# Mutations in a minibinder against a carrier domain-containing protein

The target is a carrier domain-containing protein from Streptosporangiaceae.

Target sequence: MQDSVETTLPGRLAVMVAAATDDQISADDVLAGEHSLAALGVTSLSLIRLVDAIEDEFGVDVDPGLVDDFANLVADVAGRLR

Starting binder sequence: SRLEEIRRKVEEMSPREREIYIVFYARRLAKVLRRYAEPGEKDRDRAIEQARRHPEGREVVDELFAAARLFGEEGFREFLELVRALLEQ

Structure prediction before any mutation:
Amino acid sequence: MQDSVETTLPGRLAVMVAAATDDQISADDVLAGEHSLAALGVTSLSLIRLVDAIEDEFGVDVDPGLVDDFANLVADVAGRLR
Amino acid sequence: SRLEEIRRKVEEMSPREREIYIVFYARRLAKVLRRYAEPGEKDRDRAIEQARRHPEGREVVDELFAAARLFGEEGFREFLELVRALLEQ
């Protein structure tokens, strides 16, 4: 199934990560999955902006222990939406 | 429980993970204070007292304090200073 980045949960979250960094980090780099958000240069304060955006968009509050690994973040959000 | 999970993790946390938890708990408390304290209150300690007068506010404040104290005396001070800074913005 072909979906645009903005129509899948991982794609939507990756765009939100990029936006939280004022596009200093690209959504494509996040989706590549080769690096933690720390290794990509995402600060802990940028993670606050991300969590705020996730709460605004999805109504869920993510686990700070899971937020720095993108795969874990996606799984955390997905689990809360079910 | 959530506190027991964090207590088990604290001894193994990297500096980055520790920072993320402290910052996130400060964020959550600042939001609770903005919701439950008197509008325009900028003093952290007064805002905490005002929020704790509400049953739901008190519950969340007390939970966040308990979580932040798991990071020791220094971590708790960092948490409180971040809350003050966030509230004054």

All structures and outcomes described here are computed predictions, not measurements.

Candidate 1. Alanine in place of Val23, in the binder's second helix, is expected to raise affinity for the target. Both side chains pack against target Ile48, and with alanine the neighboring binder residue Phe24 gains a contact with target Val62. The smaller side chain may let the helix settle closer to this nonpolar surface. Ala23 is carried forward.

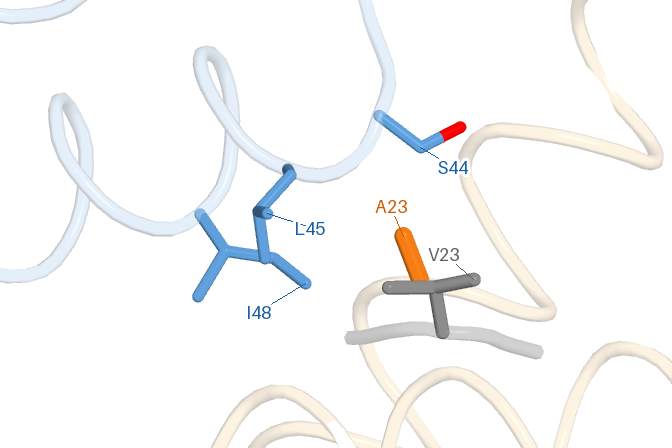
Alanine (orange) in place of Val23 (gray), with target Ser44, Leu45 and Ile48 in blue. The close-ups each come from a single predicted structure, whose polar contacts are dashed; a bond that most other predictions lack is treated as absent in the text.

Candidate 2. With histidine in place of Tyr21 and leucine in place of Gly75, the binder is predicted to bind far better than the best design so far. His21 rests against target Pro64 as tyrosine does, position 75 in the fifth helix has no lasting target contact either way, and binder Glu19 loses a hydrogen bond to target Ser44. These contacts do not explain the gain. Leucine favors a helix more than glycine does and may steady the fold, but neither mutation is tested alone. Both are kept.

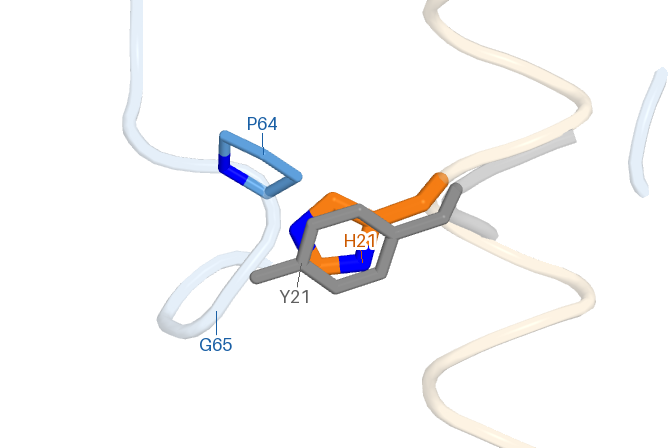
Histidine in place of Tyr21, with target Pro64 and Gly65.

Candidate 3. Asparagine in place of both Arg27 and Glu78 is predicted to be strongly destabilizing for binding. From the second helix, Arg27 lies against target Ile48 and Val51 and forms salt bridges with target Asp52, Glu55 and Asp61. The short, neutral asparagine manages only the Ile48 contact and a hydrogen bond to Asp52. In the fifth helix, position 78 gives up a marginal contact with target Ser44. The lost salt bridges are the likelier cause, although the paired change cannot establish this. Neither mutation is kept.

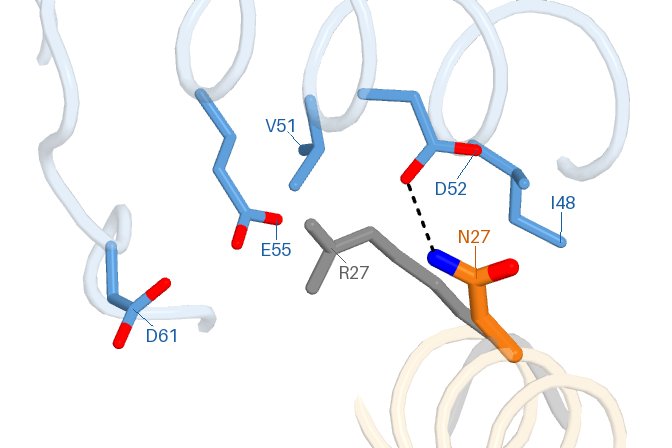
Asparagine in place of Arg27, with target Ile48, Val51, Asp52, Glu55 and Asp61.

Candidate 4. With proline in place of Ala85, binding is expected to stay level with the best design so far. Either residue touches target Leu45. Proline usually disrupts a helix, but this site lies near the end of the fifth helix, where a distortion may cost little. Alanine stays.

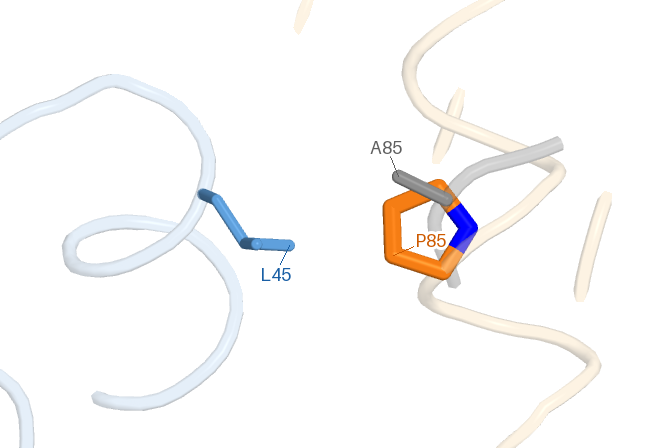
Proline in place of Ala85, with target Leu45.

Candidate 5. Methionine in place of Arg27 is expected to lower affinity sharply. Methionine preserves the packing against target Ile48 and Val51 but forms none of the salt bridges. Because this mutation comes alone, it suggests that a long nonpolar chain is not enough and that arginine's charged tip matters beside the target's acidic cluster. Arginine stays.

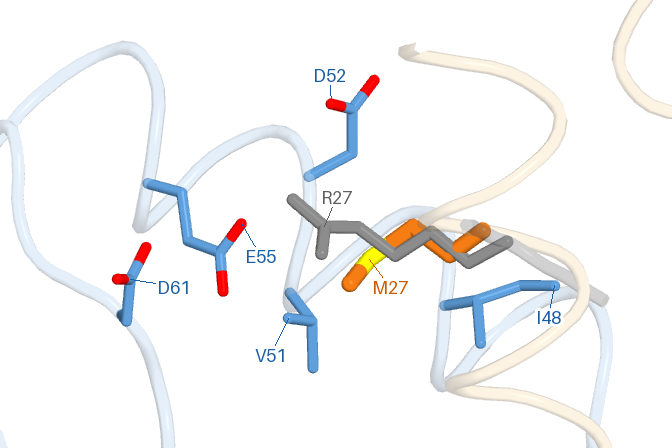
Methionine in place of Arg27, with target Ile48, Val51, Asp52, Glu55 and Asp61.

Candidate 6. With glutamate in place of Arg16, in the second helix, the binder is predicted to match the best design so far. Arginine touches target Ala38 and pairs with target Asp68, whereas glutamate makes no persistent contact. Even a charge reversal is tolerated, so this salt bridge seems to contribute little. The mutation is not adopted.

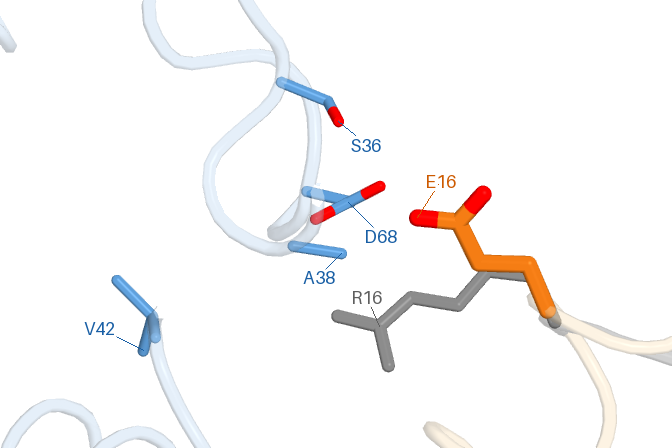
Glutamate in place of Arg16, with target Ser36, Ala38, Val42 and Asp68.

Candidate 7. Leucine in place of Glu19, together with glutamate in place of Arg27, is predicted to be strongly destabilizing for binding. Beforehand, Glu19 only grazes target Ser44, while Arg27 engages the acidic cluster. The mutated binder cannot be placed reliably on the target, so its contacts are unknown. Repulsion between Glu27 and the target's carboxylates is a plausible cause, though Leu19 may contribute. Both mutations are dropped.

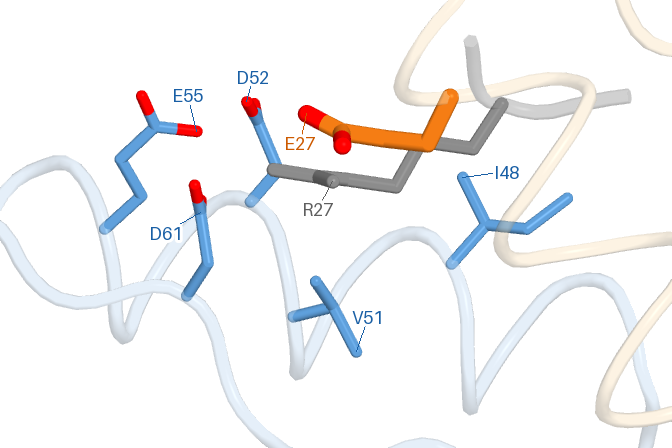
Glutamate in place of Arg27, with target Ile48, Val51, Asp52, Glu55 and Asp61.

Candidate 8. With valine in place of Leu86, in the fifth helix, binding is expected to increase relative to the best design so far. Leucine touches target Leu45 and Ile48. Valine touches only Ile48, but the binder's terminal Gln89 now packs against target Arg49. The shorter side chain may allow the end of the binder to fit more closely. Val86 is carried forward.

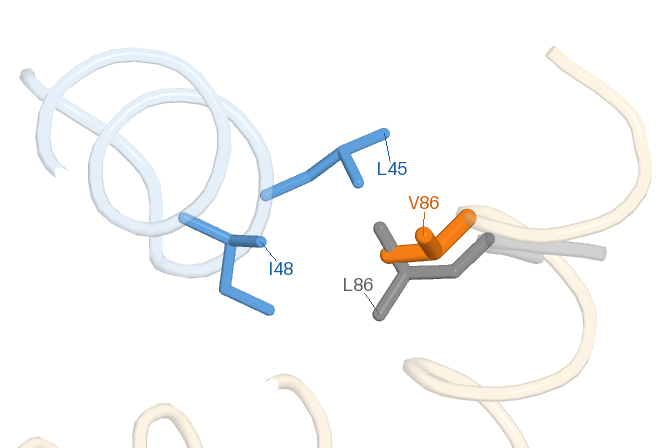
Valine in place of Leu86, with target Leu45 and Ile48.

Candidate 9. Valine in place of Arg27 and histidine in place of Lys31 are together expected to lower affinity greatly. Val27 retains the packing against target Ile48 and Val51 without the salt bridges. One helical turn along, His31 trades lysine's salt bridge with target Glu55 for hydrogen bonds to target Asp52 and Glu55. Binder Arg34 gains a salt bridge with target Asp52, while binder Gln89 loses its hold on target Arg49. The new polar contacts apparently cannot replace those lost, and neither mutation is kept.

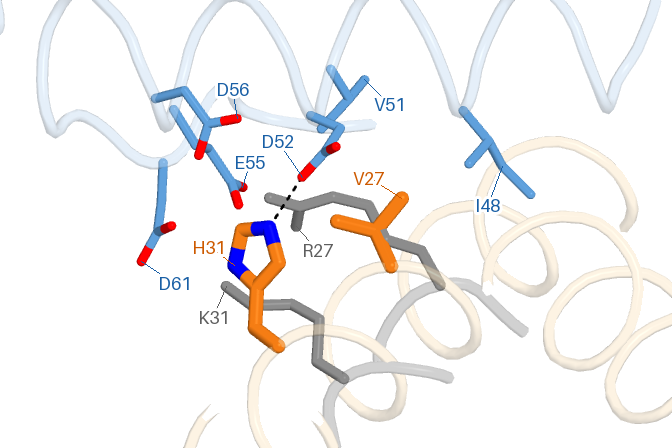
Valine in place of Arg27 and histidine in place of Lys31, with target Ile48, Val51, Asp52, Glu55, Asp56 and Asp61.

Candidate 10. With arginine in place of His21, the binder is predicted to perform about as well as the best design so far. Arginine lies against target Pro64, as histidine and tyrosine do, so this contact does not seem to require a ring. Histidine stays.

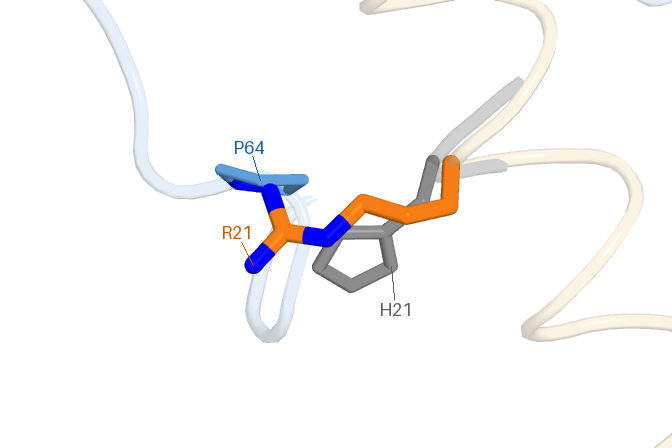
Arginine in place of His21, with target Pro64.

Candidate 11. Glutamate in place of Arg16, now in a binder carrying Val86, is predicted to be neutral for binding. The contacts with target Ala38 and Asp68 again disappear, supporting the inference that they are dispensable. Arginine is retained.

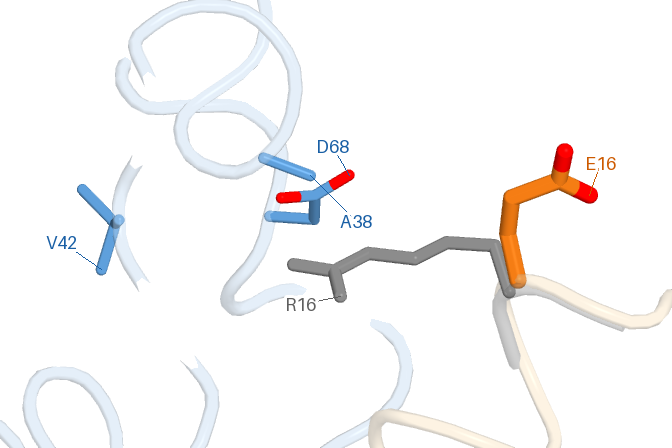
Glutamate in place of Arg16, with target Ala38, Val42 and Asp68.

Candidate 12. With methionine in place of Ala85, binding is expected to remain about the same. Methionine meets target Leu45 just as alanine does, while binder Gln89 stops packing against target Arg49. The longer side chain finds no additional partner, and alanine stays.

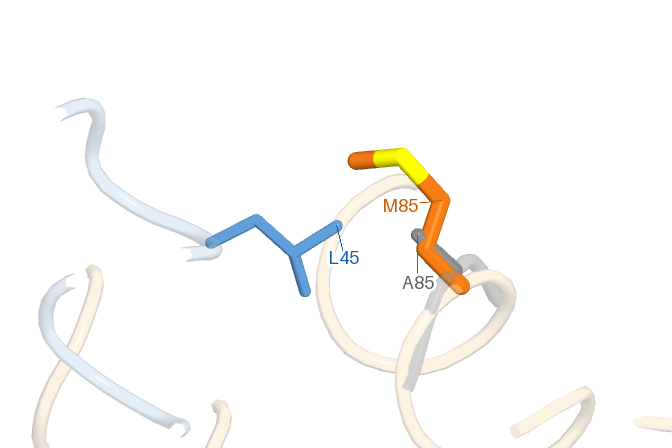
Methionine in place of Ala85, with target Leu45.

Candidate 13. Phenylalanine in place of Arg34, in the second helix, is expected to leave affinity intact. Arginine only brushes target Asp52, and phenylalanine has no stable target contact. The position appears peripheral, and the mutation is not adopted.

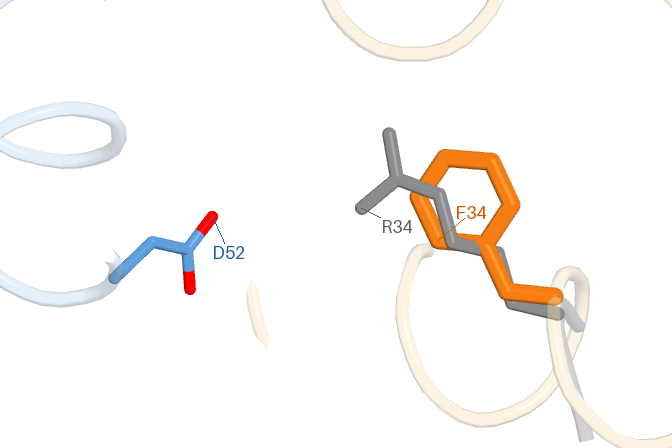
Phenylalanine in place of Arg34, with target Asp52.

Candidate 14. With tryptophan in place of Leu82, in the fifth helix, the binder is predicted to fall far short of the best design so far. Leucine fits against target Ser44, Leu45 and Ile48, and tryptophan keeps only the latter two. Binder Glu78 loses its hydrogen bond to target Ser44, and binder Ile20 and Ala85 lose contact with target Pro64 and Leu45, respectively. Although binder Arg16 and Phe24 gain contacts, the pattern suggests that the bulky ring shifts how both helices sit on the target. Leucine stays.

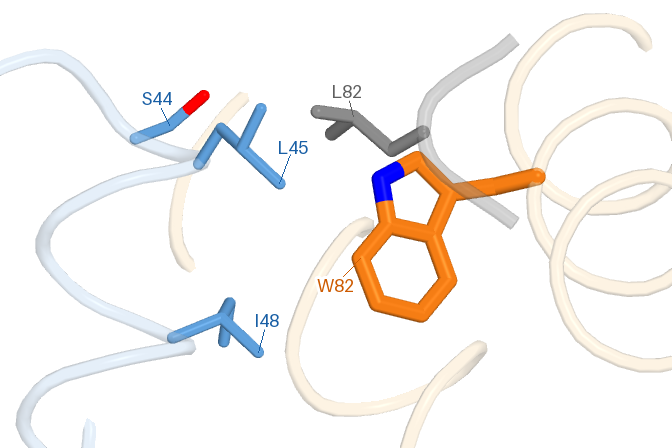
Tryptophan in place of Leu82, with target Ser44, Leu45 and Ile48.

Candidate 15. Methionine in place of Arg16 is predicted to be neutral for binding. It keeps the contact with target Ala38 and gives up the salt bridge with target Asp68. Positive, negative and nonpolar side chains thus fare alike here, and arginine is retained.

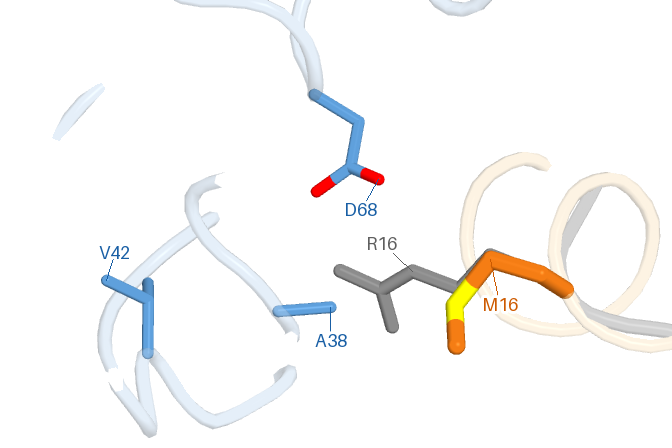
Methionine in place of Arg16, with target Ala38, Val42 and Asp68.

Candidate 16. With aspartate in place of Glu19, binding is expected to stay level with the best design so far. Both acidic side chains make only glancing contact with target Ser44, so shortening the chain probably has little to disturb. Glutamate stays.

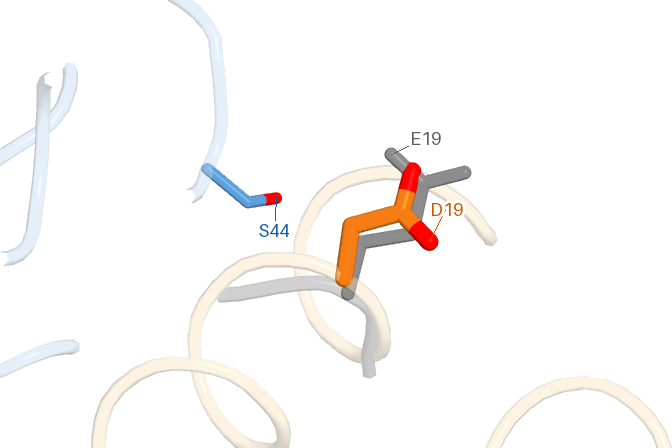
Aspartate in place of Glu19, with target Ser44.

The best design overall is candidate 8, which carries Ala23, His21, Leu75 and Val86. It is predicted to bind far better than the starting design, and its interface is modelled with confidence.

Final binder sequence: SRLEEIRRKVEEMSPREREIHIAFYARRLAKVLRRYAEPGEKDRDRAIEQARRHPEGREVVDELFAAARLFGEELFREFLELVRAVLEQ

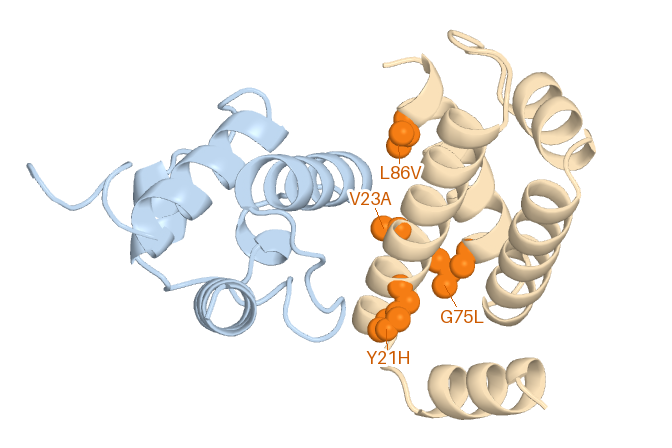
The final complex, with the target in pale blue, the binder in pale orange and the side chains that differ from the start as orange spheres.

The predictions favor a binder whose second and fifth helices cover the target's nonpolar surface and bring positive charge to the acidic cluster beside it. The clearest preference is for arginine at binder position 27, where it packs against target Ile48 and Val51 and pairs with target Asp52, Glu55 and Asp61. Binder Lys31 adds a salt bridge to the same cluster. Binder Ile20 and Phe24 supply nonpolar packing around target Leu47, Val51, Pro64 and Val67, though no alternatives to them are tested.

Near target Leu45 and Ile48, the predictions favor modest nonpolar side chains on the binder: alanine at 23, leucine at 82 and valine at 86. Binder His21 and Leu75 are favored as a pair, while positions 16, 34 and 85 tolerate the replacements tried. The changes to avoid, by these predictions, are removing or reversing the charge at position 27 and crowding position 82 with a side chain as large as tryptophan.